A binder at this site on the IIA component of a glucose-subfamily PTS system from Atopobiaceae faced a problem of mixed chemistry. Hydrophobic side chains from strands and loops lay alongside acidic and other polar groups, and burying the first kind risked stripping water from the second. The binder was a nanobody of 116 residues. All structures and binding outcomes described here were computed, and none was measured.

Target sequence: MGLFDRMKRGKKGVDERGEALVVKAPASGTVVRMEDLPDPVFAGGMMGRAVGIRPECGEVFAPVDGTILAAMPHAFGLACEDGVEVIVHVGVDTVEMKGDGFDVKVKKGQTVKAGSALVAFDRDKVAKAGYDDTVIMAVSNSGDLEEQGRRVKVAEAENVEVGDTLITVAR

Starting nanobody: QLQLVESGGGLVQAGGSMRLSCAASGSLLFQITGWHRQAPGKQRELVAAIFNSRTKYDDSVKGRFTISRDNTKNTVYLQMNSLKVEDTAVYYCARTHVLDRGLEYWGQGTQVTVSS

Co-folded model of the target and the binder:
């Protein structure tokens, strides 16, 4: 009844023994590795463990259950109850558009569920303004989490749809 | 309105140590906190910065200064060791929001004087 039985029961065992927090894809599209991100600050890891999505459409969704602690037309900061902090940043240098083409669906202080709409944006307007529309997601406190023994992993998928597992954080 | 309050400055002999504190009235979430200094007749310069567990130091202070934070107290510290006369300056705490990099908050500054 020992280890072998626990291995059988733990076949999906990471979730069953210490449930990893799932950070879901906030957009559908092609995955961009952190080192290939077109934003040097995110690519360099200053904002934590990051991943990008070249989006197929202009709809961006909450990747986790949590509270909106910062909401701008192009960028959102979320805090989860599990102590995980997530940034969703729509495009590169898109702060310079001053919200033009962005329809924000949430407010600071709002509680959201994963899959709730964050923003709808006009991809044609972003392209005409000369900006890259890559959606960047980061676990902004990933360094602190790893110091606590909580591993942060990015899925190895090349493509994702909204709601797919993209980052996991050990509990 | 975010308020930043520096403390810990004063007079210290060369080779000594001092710890500066920067207490914030609100959460440090999504905030880069930095220490800057301005010596007489010089421009203000970044000394050290922290965002979560990521730190950055000016070359002149590497190995001597350590920036750290305590999220439960919303406080950032600058531990200054092996102080030199050229470290004499007014030290300022500053915060910048990572999602709105034009938004900055500054403390009033605290004088650090290193005597030989």
């Amino acid at each position: 009844m020992g280890l072998f039985d626990r291995m059988k029961r733990g076949k999906k065992g990471v979730d069953e023994r210490g449930e990893a927090l799932v950070v879901k894809a906030p957009a559908s599209g092609t995955v961009v590795r952190m080192e290939d991100l077109p934003d040097p600050v995110f690519a360099g890891g200053m904002m934590g463990r990051a991943v990008g999505i070249r989006p197929e459409c202009g709809e961006v969704f909450a990747p986790v259950d949590g509270t909106i602690l910062a909401a701008m037309p192009h960028a959102f900061g979320l805090a989860c109850e599990d102590g995980v902090e997530v940034i969703v940043h729509v495009g590169v240098d898109t702060v310079e558009m001053k919200g033009d083409g962005f329809d924000v669906k949430v407010k600071k202080g709002q509680t959201v569920k994963a899959g709730s709409a964050l923003v709808a944006f006009d991809r044609d307007k972003v392209a005409k303004a000369g900006y890259d529309d890559t959606v960047i997601m980061a676990v902004s406190n990933s360094g602190d989490l790893e110091e606590q023994g909580r591993r942060v992993k990015v899925a190895e998928a090349e493509n994702v749809e909204v709601g797919d597992t993209l980052i996991t954080v050990a509990r | 309105q975010l308020q930043l309050v520096e403390s810990g400055g004063g007079l210290v002999q060369a080779g000594g140590s001092m710890r500066l504190s920067c207490a914030a009235s609100g959460s440090l979430l999504f905030q880069i906190t930095g220490w800057h200094r301005q010596a007489p007749g010089k421009q203000r310069e970044l000394v050290a910065a922290i965002f979560n567990s990521r730190t950055k130091y000016d070359d002149s202070v590497k190995g001597r200064f350590t920036i750290s934070r305590d999220n439960t107290k919303n406080t950032v510290y600058l531990q200054m060791n092996s102080l030199k006369v050229e470290d004499t300056a007014v030290y300022y705490c500053a915060r910048t929001h990572v999602l709105d990099r034009g938004l900055e908050y500054w403390g009033q500054g605290t004088q650090v004087t290193v005597s030989s």

Residues are numbered sequentially along each chain, without an antibody scheme. At the outset, CDR1 lay against the target's strands around L69, CDR2 reached from the target's M46 loop to its D144, and CDR3 met target residues including V41, M47 and M72. Each round made one substitution in the reference, meaning the best design up to that point.

In the first round, introducing F51M in CDR2 was predicted to lower binding. The phenylalanine had rested against the target's M46, M47 and S140. The variant could not be placed reliably, so its contacts were unknown, but a flexible methionine may have been a poor replacement for a broad, rigid ring.

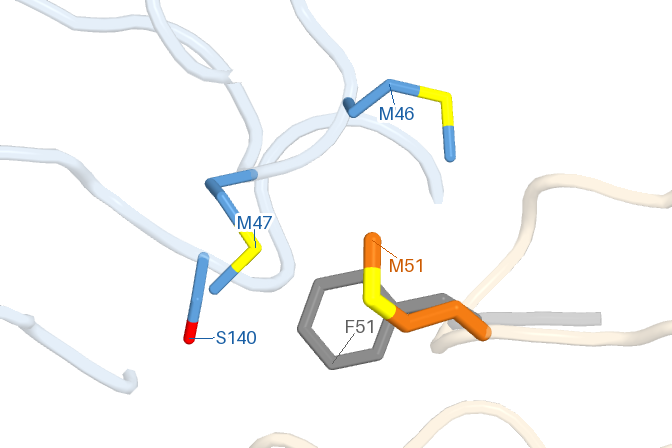
F51M beside target residues M46, M47 and S140, with the old side chain in gray, the new one in orange and the target's residues in blue. In every panel, a dashed line is a polar contact in that particular model; the text counts only contacts that most of the models share.

Predicted binding after R101G, in CDR3, deteriorated. The arginine had leaned on the target's V41, and the variant gave no dependable bound arrangement. Glycine removed that side chain and may also have loosened the loop. The starting design remained the reference.

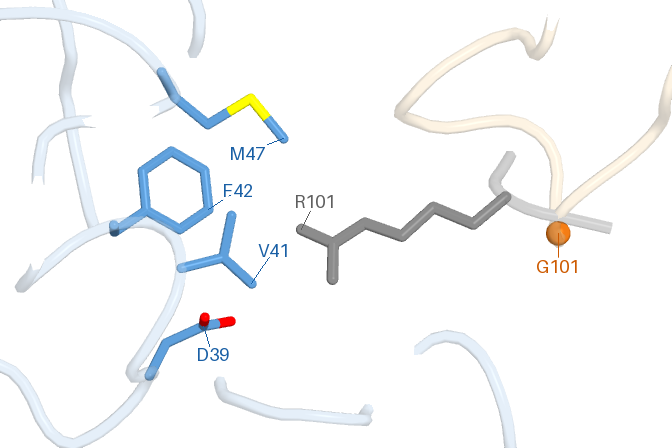
R101G, with the variant laid onto the earlier design's pose, near target residues D39, V41, F42 and M47.

L29R, in CDR1, was likely a large improvement. Leucine had lain against the target's L69 and E85, offering only hydrocarbon to a carboxylate. Arginine kept the L69 contact and formed a salt bridge with E85, so its aliphatic stem and charged tip apparently suited both neighbours. Elsewhere, binder I32 met target M47 and binder R54 hydrogen-bonded to target S142, while binder L99 left target M72. This variant became the reference.

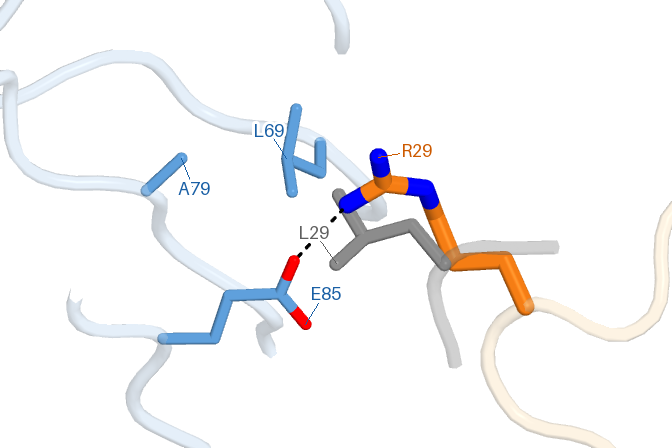
L29R with target residues L69, A79 and E85.

Carrying V98M in CDR3, the modelled complex appeared less stable than the reference. Valine had touched the target's M47, and methionine reached both M47 and I87. The added contact did not explain the decline, although confining a longer, more flexible side chain could have carried a cost. Valine stayed.

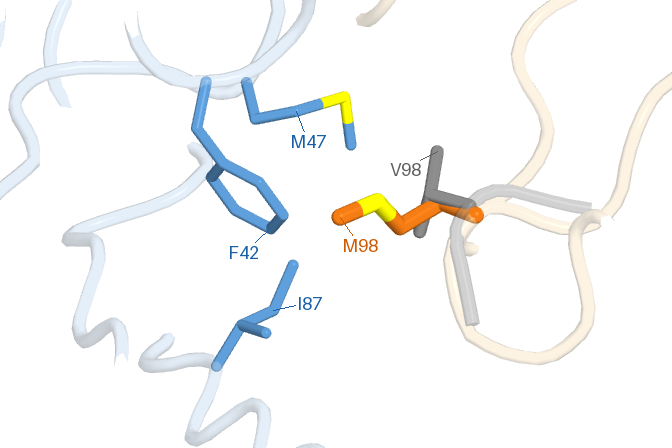
V98M with target residues F42, M47 and I87.

Per the model, Q31Y in CDR1 probably boosted affinity. Neither glutamine nor tyrosine made a persistent contact with the target, and the only gain was in another loop, where binder S53 settled against target D144. The contacts offered no clear cause, but Q31Y joined L29R in the reference.

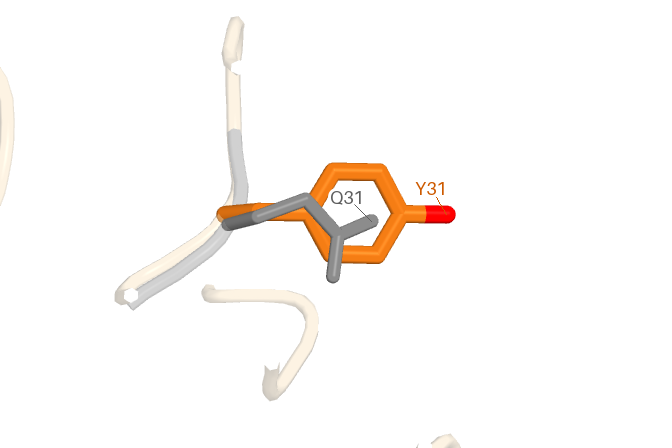
Q31Y, with no target residue close enough to be drawn.

Introducing R101N in the next round was expected to weaken binding. In the current reference, this CDR3 arginine formed a salt bridge with the target's D39 as well as touching V41, whereas asparagine held on to neither. Among other shifts, binder S53 lost its hydrogen bond to target D144. Taken with the glycine result, this suggested that the position needed arginine's reach and charge, and R101 was retained.

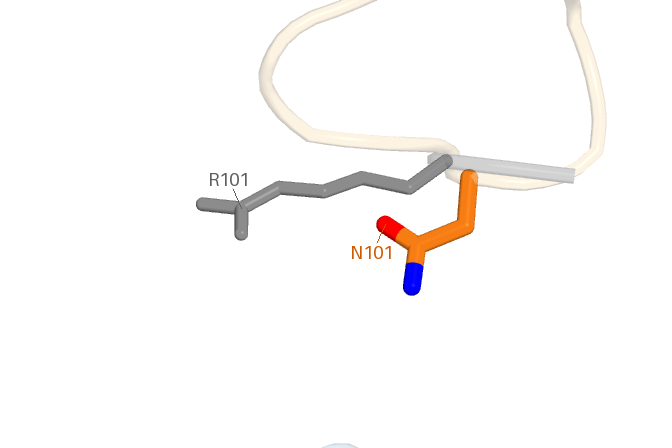
R101N, with the old binder laid onto the new pose and no target residue close enough to be drawn.

Computed binding after F30V, in CDR1, deteriorated sharply. The ring had covered a patch formed by the target's L69, A70, G77 and I87, while valine made no lasting contact. Alanine and glycine leave room on a strand's surface, and valine was presumably too short to fill it. The substitution was dropped.

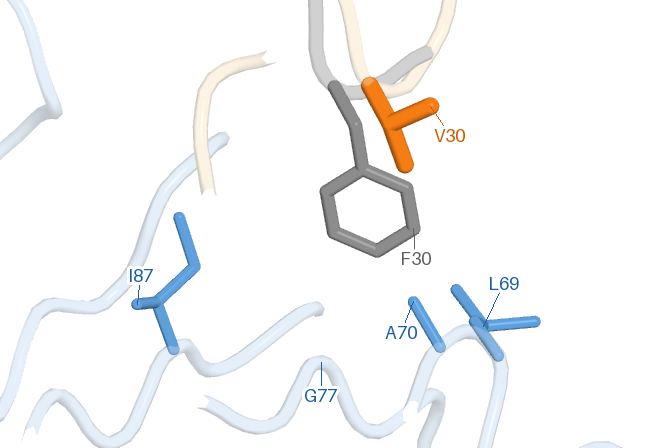
F30V with target residues L69, A70, G77 and I87.

I50M, in CDR2, was likely a wash. Isoleucine and methionine each only grazed the target's M46, so exchanging one hydrophobic side chain for another seemed to matter little there. The reference kept isoleucine.

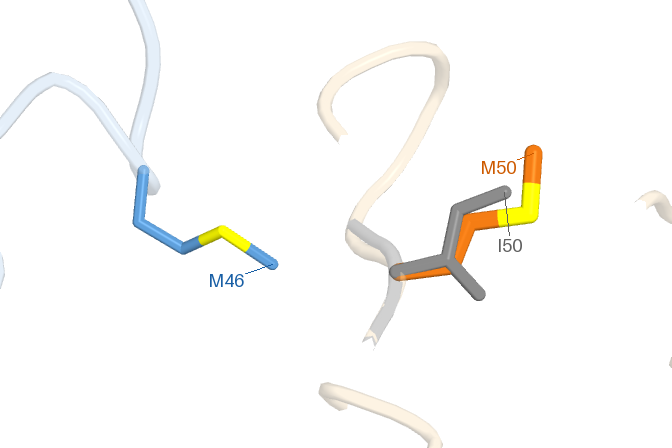
I50M with target residue M46.

With N52Y in CDR2, the predicted complex appeared more stable than the reference. Asparagine had hydrogen-bonded to the backbone of target S140 and rested on N141. Tyrosine gave up that bond but lay along the target's S140, N141 and D144 and hydrogen-bonded to E85, already the partner of binder R29. Binder S53 and R54 also gained hydrogen bonds, to target D144 and the G45 backbone respectively. A broad ring with a polar tip plausibly suited this stretch, and N52Y was carried forward.

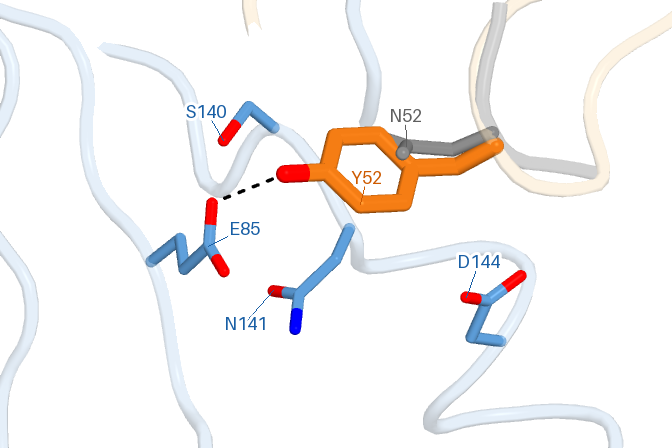
N52Y with target residues E85, S140, N141 and D144.

According to the model, F30Y probably did not alter affinity. In this reference the CDR1 phenylalanine covered the target's L69, A70 and G77, and tyrosine kept those contacts while also touching I87. The patch seemed to accept either ring, with no evident reward for the hydroxyl, so phenylalanine stayed.

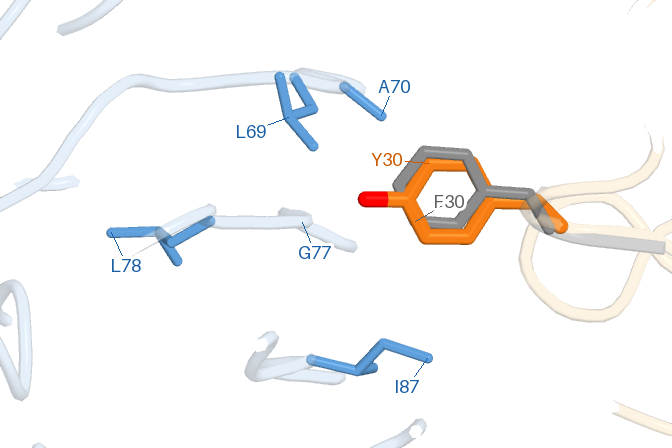
F30Y with target residues L69, A70, G77, L78 and I87.

Introducing R29V in CDR1 was predicted to lower binding greatly. Both the salt bridge to target E85 and the contact with target L69 disappeared, leaving valine just brushing E85. Binder S53 also lost its hydrogen bond to target E147. Leucine and valine had now both fared far worse than arginine, which pointed to a need for length and positive charge. R29 was kept.

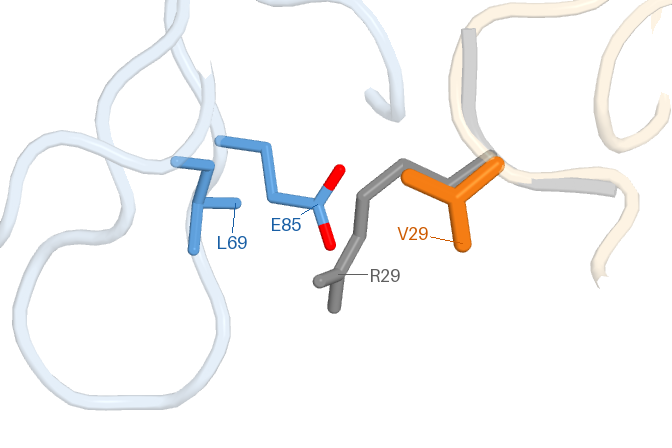
R29V with target residues L69 and E85.

Modelled binding after F51V, in CDR2, declined. Valine still met the target's M46 and M47 but no longer reached S140, and the adjacent binder Y52 lost contact with target D144. As with methionine earlier, hydrophobicity alone seemed insufficient without the ring's size and shape. The reference was unchanged.

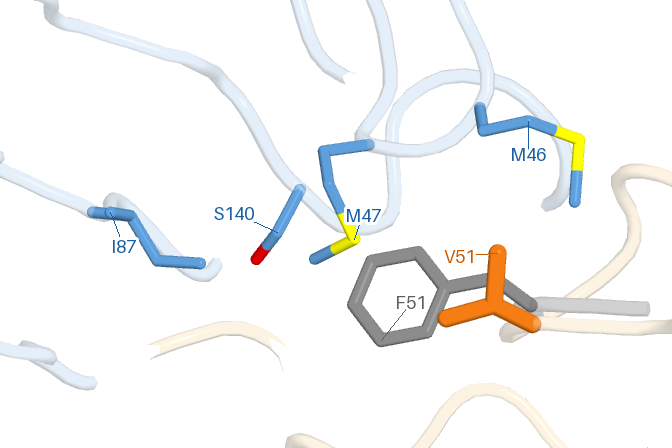
F51V with target residues M46, M47, I87 and S140.

F30N was likely a large setback. Where the CDR1 ring had spanned the target's L69, A70 and G77, asparagine only skimmed L69. Small side chains, polar or not, had thus done badly while tyrosine was tolerated, implying that aromatic bulk mattered here. Phenylalanine again remained.

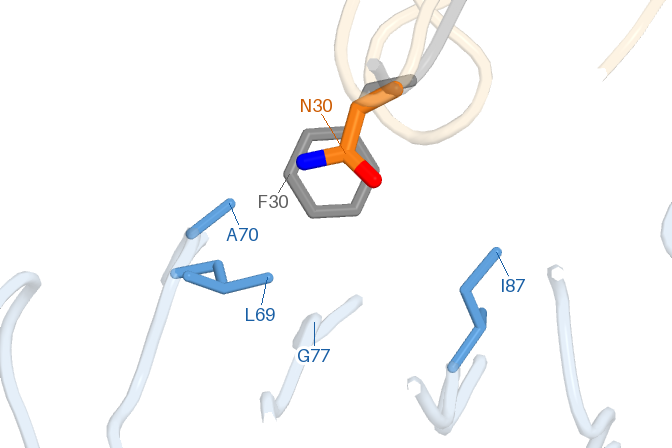
F30N with target residues L69, A70, G77 and I87.

Carrying Y52A in CDR2, the computed complex appeared less stable than the reference. Alanine still touched target N141 and made a main-chain hydrogen bond with the backbone of target D144, but the bond to E85 and the packing against S140 and D144 were gone. This supported a contribution from the tyrosine side chain itself, which was retained.

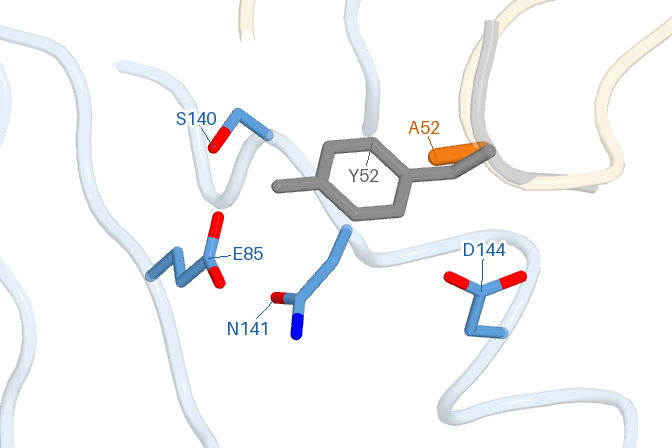
Y52A with target residues E85, S140, N141 and D144.

Per the model, S53Y in CDR2 probably lowered affinity by a wide margin. Serine had nestled against the target helix at G143 and D144, hydrogen-bonding to D144 and E147. Tyrosine touched all of these residues but made none of the hydrogen bonds, perhaps because the ring carried its hydroxyl too far out and crowded the helix. Serine stayed.

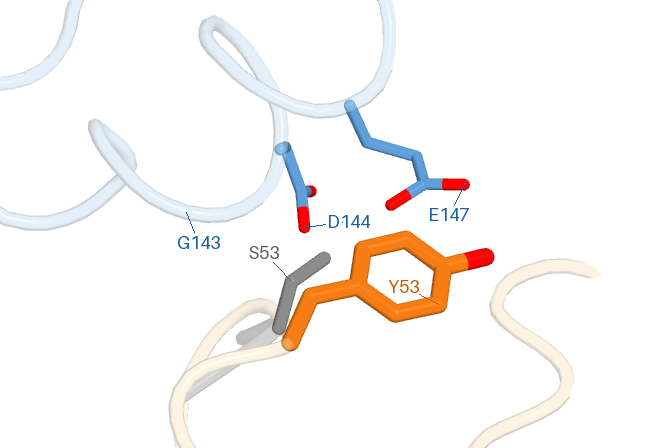
S53Y with target residues G143, D144 and E147.

The best design overall was therefore L29R+Q31Y+N52Y. It was predicted to bind far better than the starting nanobody, and its interface was modelled with confidence.

Final nanobody: QLQLVESGGGLVQAGGSMRLSCAASGSLRFYITGWHRQAPGKQRELVAAIFYSRTKYDDSVKGRFTISRDNTKNTVYLQMNSLKVEDTAVYYCARTHVLDRGLEYWGQGTQVTVSS

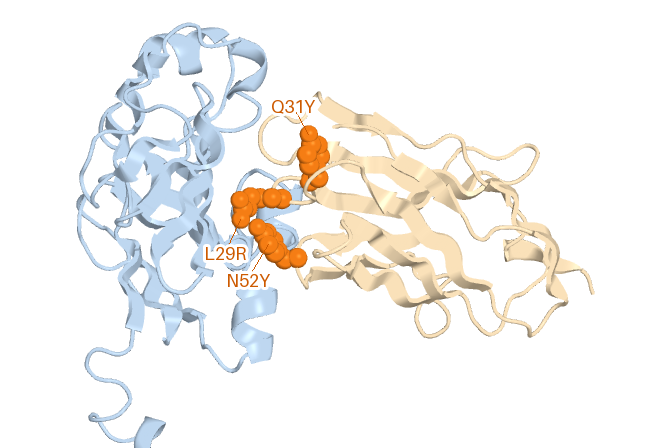
The whole final complex, with the target in pale blue, the binder in pale orange and the side chains that differ from the start as orange spheres.

Taken together, the predictions favored a binder that laid aromatic rings on the target's hydrophobic patches and gave its carboxylates suitable partners. Binder position 30 did best with phenylalanine or tyrosine over target L69, A70 and G77, and position 51 with phenylalanine against target M46 and M47. Target E85 was best served by arginine at 29 and tyrosine at 52, target D39 by arginine at 101, and target D144 and E147 by a small hydrogen-bonding serine at 53. Valine was preferred to methionine at 98, and tyrosine at 31 helped for no visible reason. The binder's I32, R54, L99 and D100 also made contacts, and its framework R69 formed a salt bridge with target D144, but none of these was varied. The predictions argued against aliphatic residues at 29, losing the ring at 30, 51 or 52, short neutral residues at 101, and added bulk at 53 or 98.